The target is a type I restriction endonuclease from Campylobacter, possibly just one domain of it.

Target sequence: MDEVKVKIKEIANNIEKLAASITTEEATKNAFIMPFIRALGYDVFNPLEVMPEYTQDIGTKQGERIDYAIFQNNEPVLLVECKKIGAELNAKNESQLLRYFNVSRAKFAILTNGRDYKFYTDLEEKNIMDTTPFLSF

Starting binder sequence: MRRRRRRRREFVRDVARLFFHIFEIAEFLIEDGDEDLKFNESKLEKVFRRFLSLLSDPEIAERLEEIAEKVFEYAESRRR

The predicted pose of the binder on its target:
Amino acid sequence: MDEVKVKIKEIANNIEKLAASITTEEATKNAFIMPFIRALGYDVFNPLEVMPEYTQDIGTKQGERIDYAIFQNNEPVLLVECKKIGAELNAKNESQLLRYFNVSRAKFAILTNGRDYKFYTDLEEKNIMDTTPFLSF
Amino acid sequence: MRRRRRRRREFVRDVARLFFHIFEIAEFLIEDGDEDLKFNESKLEKVFRRFLSLLSDPEIAERLEEIAEKVFEYAESRRR
Repeated sequence: MDEVKVKIKEIANNIEKLAASITTEEATKNAFIMPFIRALGYDVFNPLEVMPEYTQDIGTKQGERIDYAIFQNNEPVLLVECKKIGAELNAKNESQLLRYFNVSRAKFAILTNGRDYKFYTDLEEKNIMDTTPFLSF
Repeated sequence: MRRRRRRRREFVRDVARLFFHIFEIAEFLIEDGDEDLKFNESKLEKVFRRFLSLLSDPEIAERLEEIAEKVFEYAESRRR
């Protein structure tokens, strides 16, 4: 229970130490976002649980990928779209996430740059990602 | 025994657990005084009502109710 809080403190400390030195999405994922997914209780090194570069054939644009899909019992529960630290989280990023959410059974979606996080679910219509987050920080 | 029914219950349980951890983080941020933490007030009651009912462990459900009280108080204070 208190392990989540310890891990979040560690991530916050690492952001303060490393953010100025990190210039890519891949480095942002490694330093901040994967540790955050781990803090939520997932094994980031098991692709059956945390699948990087997730794709869908139906309902998405060609060549489009979501950075992470989180699975429980072979069903996606969470989709995570990432940007490099320092980048703004914009409507284009939200639209990509929405397309993947709407063709999956996932119940949560996260849009993040490793420091800022926006959390979405489907409160307005079942299986349709809400247009505004229920939580951000 | 139906495999689909069992797997559906396990999925719902996992969704509820994920929800709980998200709000544990929110509780920490409230306690830490994070200035950027924001909740969508119009969604807040609905989100807790939906996912609180999915928790089967009474200790976890009580913990989430405590977190919900803090979240609502925080959201009200930020309105003004």

All structures and effects here are computed rather than measured, and each effect comes from comparing two predicted interfaces.

What happens when the starting binder, the first reference, changes L to V at position 18, D to A at 36, N to L at 40 and R to K at 50?

Prediction: The effect is strongly negative, and no reliable complex emerges. In the reference, L18 sits against target L40, Y42, L78 and F108, which a shorter valine may struggle to reach. N40 hydrogen-bonds to target T132 and R50 forms a salt bridge with target D122, so several replacements could be responsible.

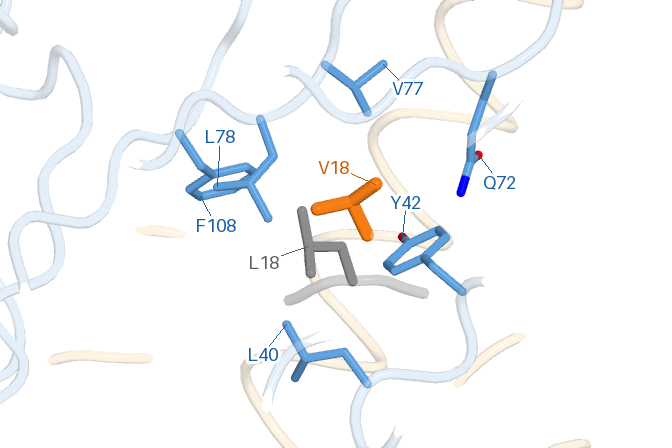
L to V at binder position 18 near target L40, Y42, L78 and F108, with the old side chain gray, the new one orange and target residues blue. These views use one predicted model apiece and draw its polar contacts as dashes; the text goes by what most predictions agree on, which may be fewer bonds.

What about L to M at position 29 and L to R at 37?

Prediction: A large loss, again without a dependable binding mode. Both binder leucines rest on target F137. Placing a charged arginine at this hydrophobic contact is a plausible cause, although the methionine may contribute.

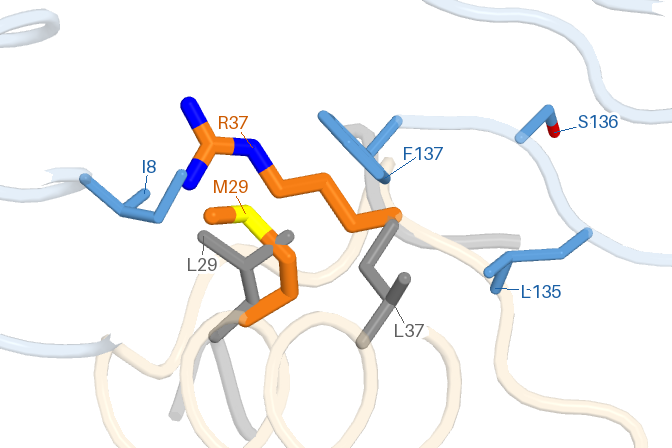
L to R at 37 and L to M at 29, with target L135, S136 and F137.

How does the binder respond to F to I at position 19, F to N at 28, E to N at 31 and K to P at 38?

Prediction: Binding is greatly reduced, and the binder's placement becomes uncertain. Originally, F19 contacts target F108, F28 covers target K5, I8 and K9, and E31 pairs with target K5. Asparagines offer neither hydrophobic bulk nor charge, and proline could disturb the backbone hydrogen bond between the binder's loop at 38 and target S136.

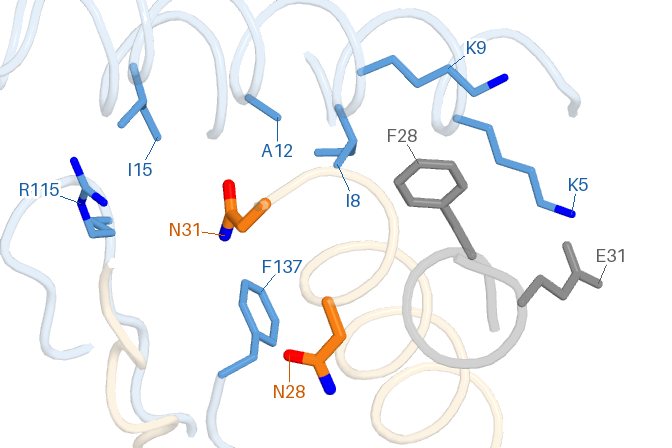
F to N at 28 and E to N at 31, overlaid on the reference pose near target K5, I8 and K9.

Does it matter if D becomes H at position 36 and F becomes M at 51?

Prediction: This variant is strongly deleterious. Either residue at loop position 36 only grazes the target, but M51, in the second helix, loses the contact F51 makes with target F108. Binder I22 also leaves that ring, suggesting that an aromatic residue at 51 helps organize the local packing.

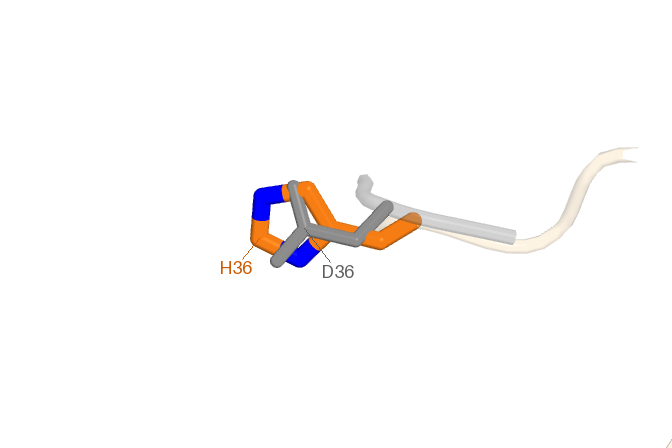
D to H at 36, with no target residue close enough to be drawn.

What follows from F to W at position 19, I to M at 22, E to K at 24 and R to L at 50?

Prediction: A large loss, with no trustworthy complex. In the reference, F19 and I22 both meet target F108, and I22 also reaches target F119. Larger or more flexible side chains may fit these rings poorly, while leucine cannot keep the salt bridge from 50 to target D122.

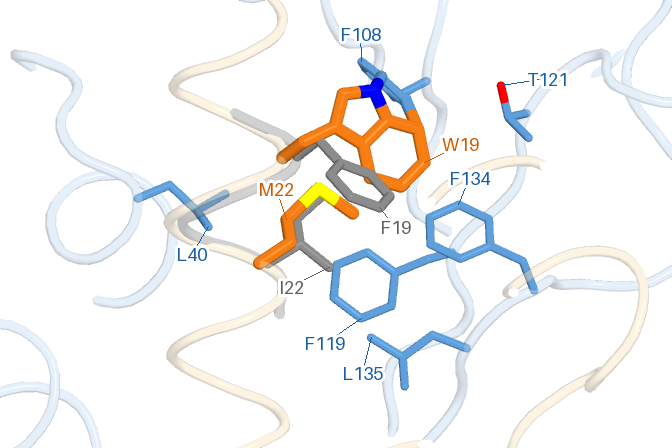
I to M at 22 and F to W at 19, with target F108, F119 and F134.

What is the effect of F to H at position 11 and E to A at 62?

Prediction: Binding is improved, and this variant becomes the reference. In the first helix, F11 lies against target E75 and V77. H11 stays against E75 and adds contact with target R105, including a hydrogen bond to its backbone. A polar ring plausibly suits this partly charged surface. Position 62 has no lasting target contact, though its contribution cannot be separated.

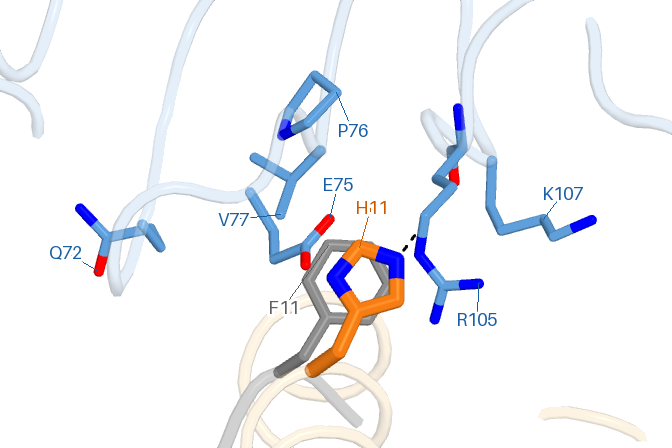
F to H at 11, with target E75, V77 and R105.

How do V to K at position 15, H to M at 21, I to Q at 22 and D to T at 36 fare?

Prediction: The variant binds much more weakly and has no well-defined position on the target. Reference V15 nestles against target V77, K107 and F108, so a lysine there would bring positive charge near K107. Glutamine at 22 would put a polar group against target F108 and F119.

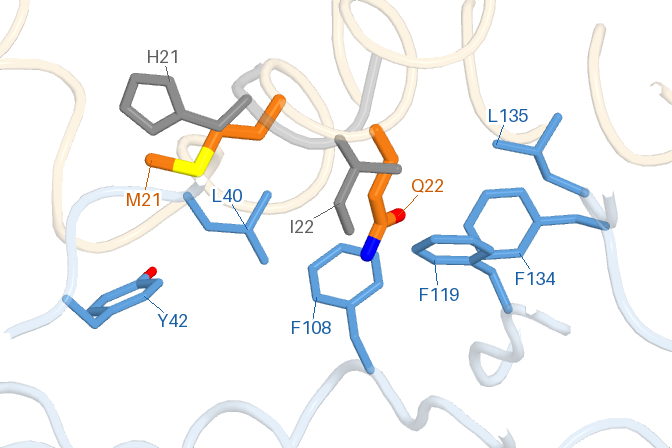
I to Q at 22 and H to M at 21, with target L40, F108 and F119.

What if E becomes R at position 10 and E becomes Q at 24?

Prediction: Binding is essentially unchanged, so the reference stays. R10 leans on target N73, which E10 only brushes, and Q24 makes just glancing contact with target D2 and V4. Both positions lie at the rim, which may explain why their charges can change together with little effect.

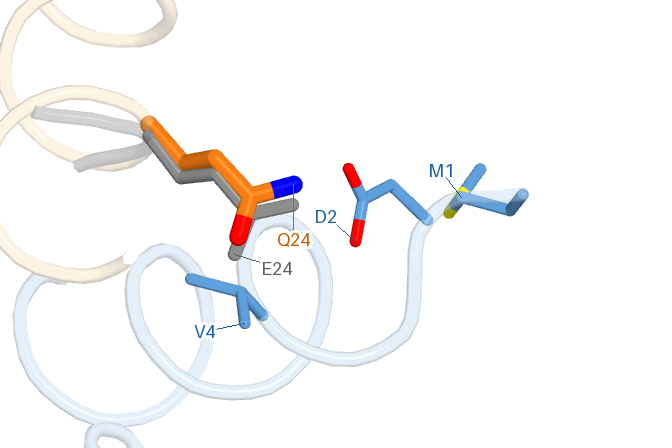
E to Q at 24, with target M1, D2 and V4.

What comes of L to I at position 18, I to M at 22, E to I at 24 and E to Y at 31?

Prediction: The effect is strongly negative, and the complex cannot be modelled with confidence. Valine and now isoleucine at 18 both appear in large losses, hinting that the pocket around target Y42 and L78 prefers leucine's shape. However, methionine at 22 also recurs, and Y31 cannot form the salt bridge with target K5.

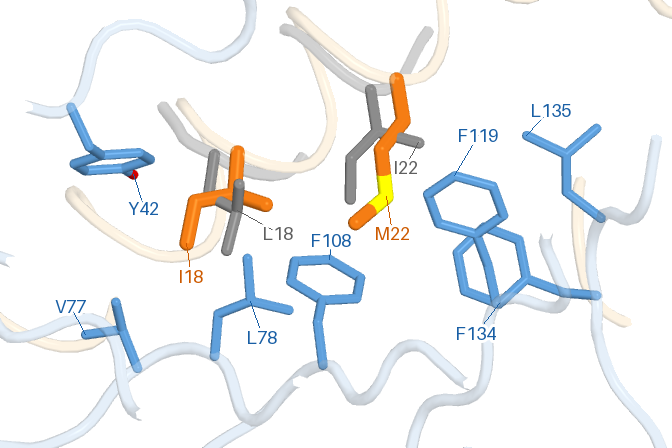
L to I at 18 and I to M at 22, with target Y42, L78, F108 and F119.

What happens with H to R at position 21, E to Q at 24, F to L at 28 and F to Y at 51?

Prediction: A gain, and all four replacements enter the reference. Where H21 only skims target L40, the longer R21 lies against it and hydrogen-bonds to its backbone. Q24 gains a hydrogen bond to target D2, and binder E27 forms a salt bridge with target K5. L28 preserves the contacts with target K5, I8 and K9, and Y51 keeps a ring on target F108. The new polar bonds may explain the gain, but no replacement is isolated.

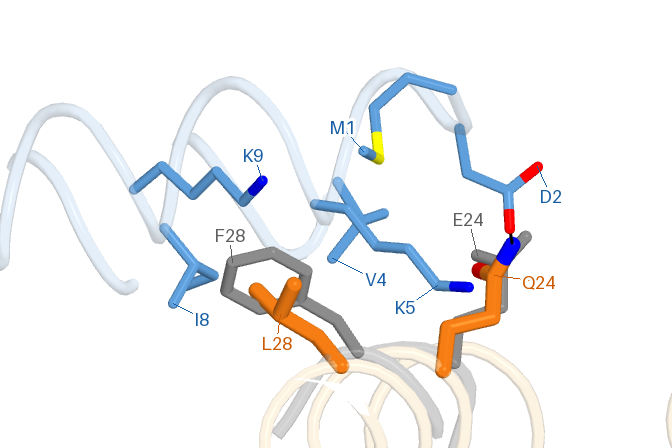
F to L at 28 and E to Q at 24, with target D2, K5, I8 and K9.

How does the binder take I to M at position 25, L to W at 29, E to D at 31 and F to M at 39?

Prediction: Binding is sharply reduced. M25 trades the contacts of I25 with target V4 and F137 for target L40 and F119, while bulky W29 extends to target I8. D31 and M39 keep their predecessors' partners. Binder L18 loses target L40, so the hydrophobic surfaces may be meshing less well.

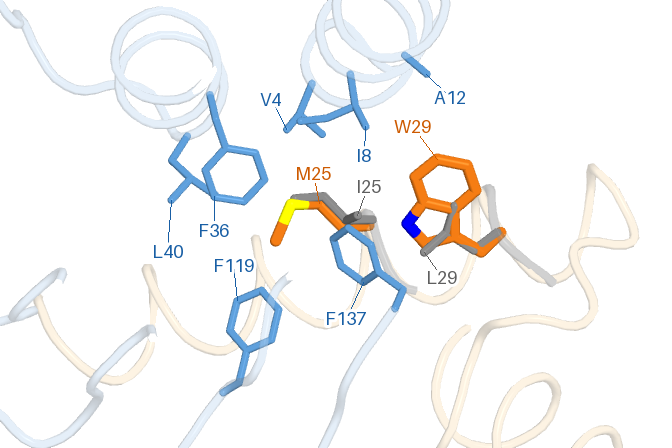
I to M at 25 and L to W at 29, with target V4, I8, F36 and F137.

What about D to A at position 14, L to A at 29, K to E at 46 and R to L at 63?

Prediction: The variant is strongly deleterious. A14 cannot hydrogen-bond to target N73, A29 no longer reaches target F137, and L63, in the third helix, gives up a salt bridge with target D2. E46 still touches target L123 but brings negative charge to an acidic loop. These costs may add up.

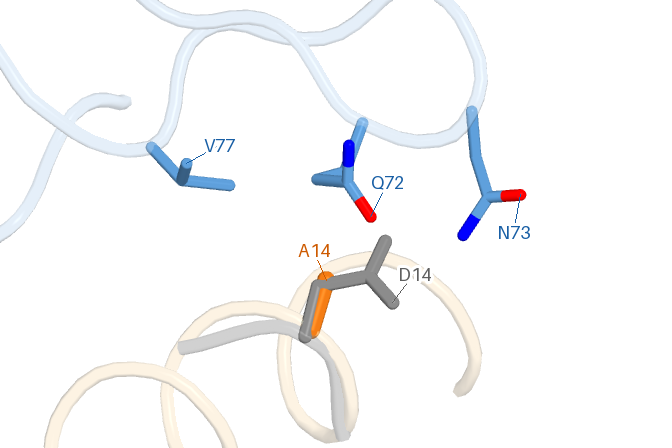
D to A at 14, with target Q72, N73 and V77.

What results from H to Y at position 11, A to F at 26, E to W at 27 and L to I at 29?

Prediction: A large loss. Y11 hydrogen-bonds to the backbone of target P76 as well as R105, F26 reaches target L135, and I29 stays on target F137. But W27 forfeits the salt bridge with target K5, and binder L28 slips off target I8 and K9. The added bulk may displace this end of the first helix.

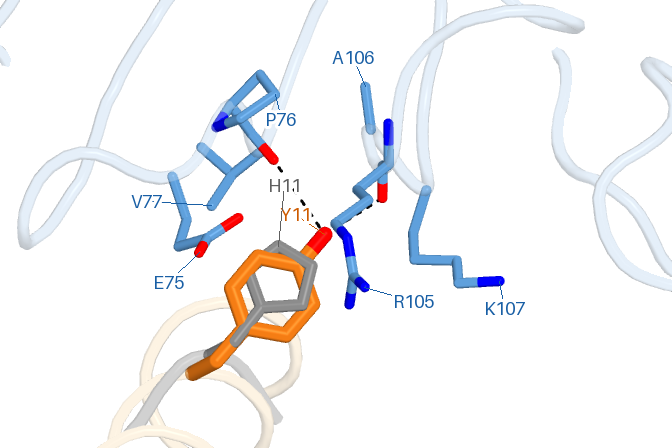
H to Y at 11, with target E75, P76, V77 and R105.

What changes with D to N at position 14 and R to L at 50?

Prediction: This variant binds more weakly. N14 retains the contact with target Q72 and the hydrogen bond to target N73, whereas L50 loses the salt bridge with target D122 and gains nothing. That missing charge pair is the likelier cause.

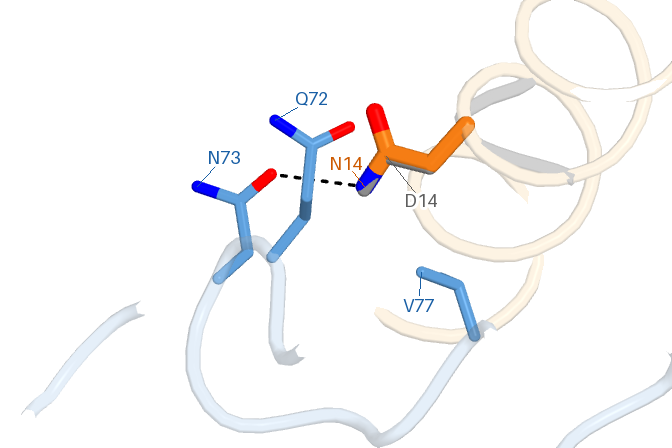
D to N at 14, with target Q72, N73 and V77.

How do H to Y at position 11, L to W at 28, L to I at 37 and Y to T at 51 turn out?

Prediction: The effect is strongly negative. Y11 again adds a backbone hydrogen bond, and I37 holds on to target F137. However, W28 shifts from target I8 and K9 toward V4, and the small T51 falls short of target F108. Binder R21 and Q24 also lose their hydrogen bonds, suggesting that the first helix sits differently.

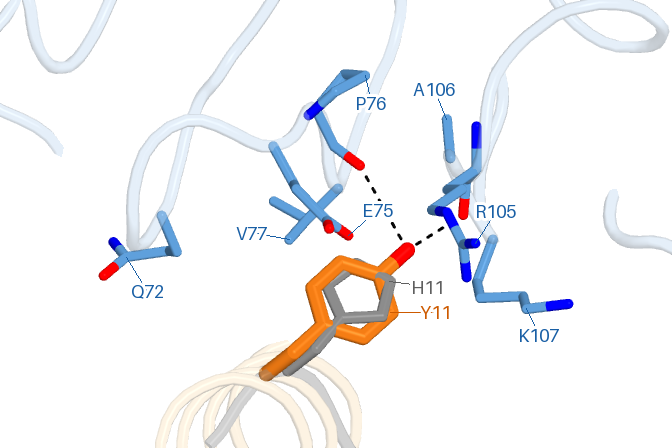
H to Y at 11, with target E75, P76, R105 and K107.

What if N becomes Q at position 40 and K becomes R at 43?

Prediction: Binding is reduced. Binder N40 hydrogen-bonds to target T132 and pairs backbone to backbone with target F134, while Q40 keeps neither bond. R43 forms salt bridges with target E124 and D130 but lacks the lysine's hydrogen bonds to T132. This site seems sensitive to side-chain length and shape.

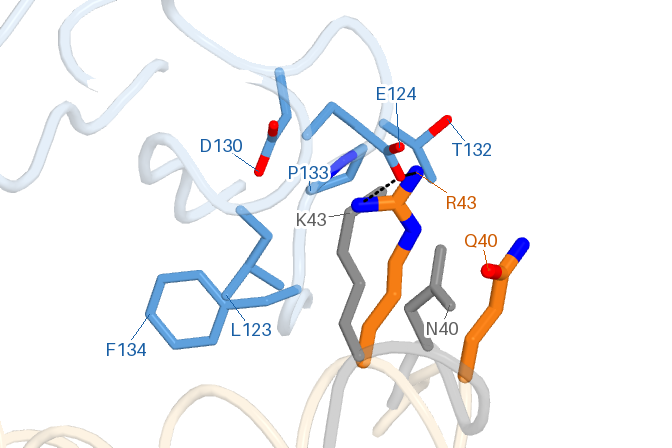
K to R at 43 and N to Q at 40, with target E124, D130, T132 and F134.

What do L to R at position 18 and F to V at 23 do?

Prediction: The variant binds far more weakly. R18 retains only target Y42 from the pocket that leucine fills, and V23 loses target F134. A charge in a hydrophobic pocket and a gap beside an aromatic ring are both plausible penalties.

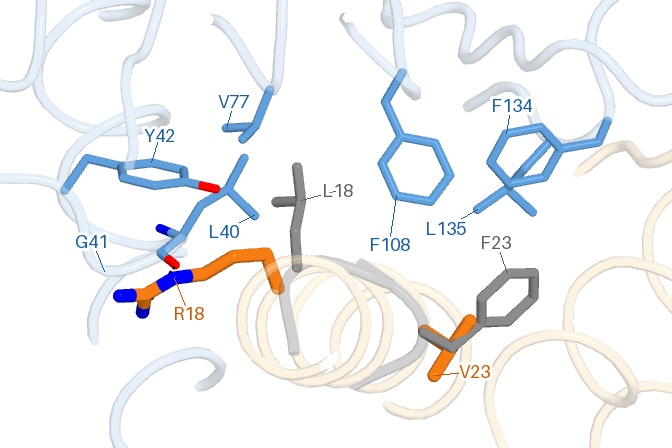
L to R at 18 and F to V at 23, with target L40, Y42, F108 and F134.

What is the outcome of Q to R at position 24, L to K at 37, K to I at 43 and Y to I at 51?

Prediction: A large loss, with no reliable arrangement of the complex. Isoleucine cannot reproduce the bonds from K43 to target E124 and T132. The variant also puts a charge where L37 meets target F137 and removes the ring at 51, echoing earlier predicted losses.

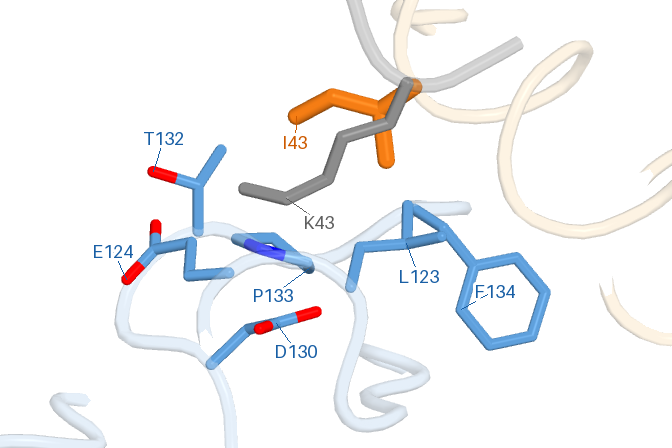
K to I at 43, with target L123, E124, D130 and T132.

The best design overall is predicted to bind more tightly than the start. It carries F to H at position 11, H to R at 21, E to Q at 24, F to L at 28, F to Y at 51 and E to A at 62.

Final binder sequence: MRRRRRRRREHVRDVARLFFRIFQIAELLIEDGDEDLKFNESKLEKVFRRYLSLLSDPEIAARLEEIAEKVFEYAESRRR

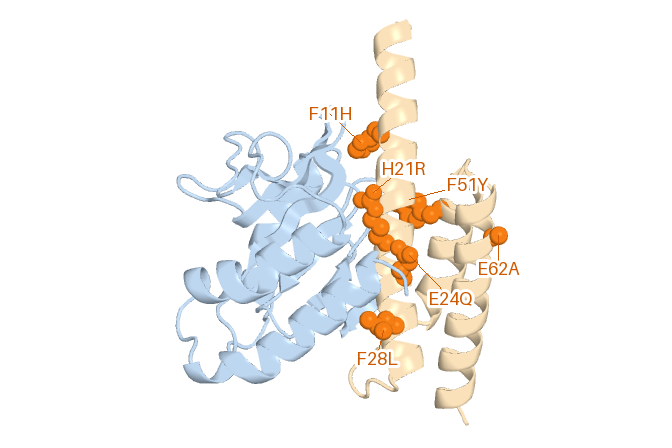
The whole final complex, with the target pale blue, the binder pale orange and the side chains that differ from the start as orange spheres.

What does this target want from a binder? The predictions favor a closely fitted hydrophobic core, although grouped replacements leave individual preferences tentative. Binder L18 fills the pocket around target Y42 and L78, while V15, F19, I22 and an aromatic residue at 51 surround target F108. Binder F23 covers target F134, I25 and L28 meet the target's first helix, and leucines at 29 and 37 hold target F137.

Around this core, the predictions favor polar side chains with specific partners. Binder H11 and R21 bond to the target backbone, Q24 to target D2, and E27 and E31 to target K5. The binder's loop at 38 to 40 pairs with the target's last strand, with N40 also bonding to target T132, while K43 and R50 complement target E124 and D122. The replacements to avoid, on these predictions, are those that put charge into the core, markedly shrink or enlarge its side chains, or remove these polar links.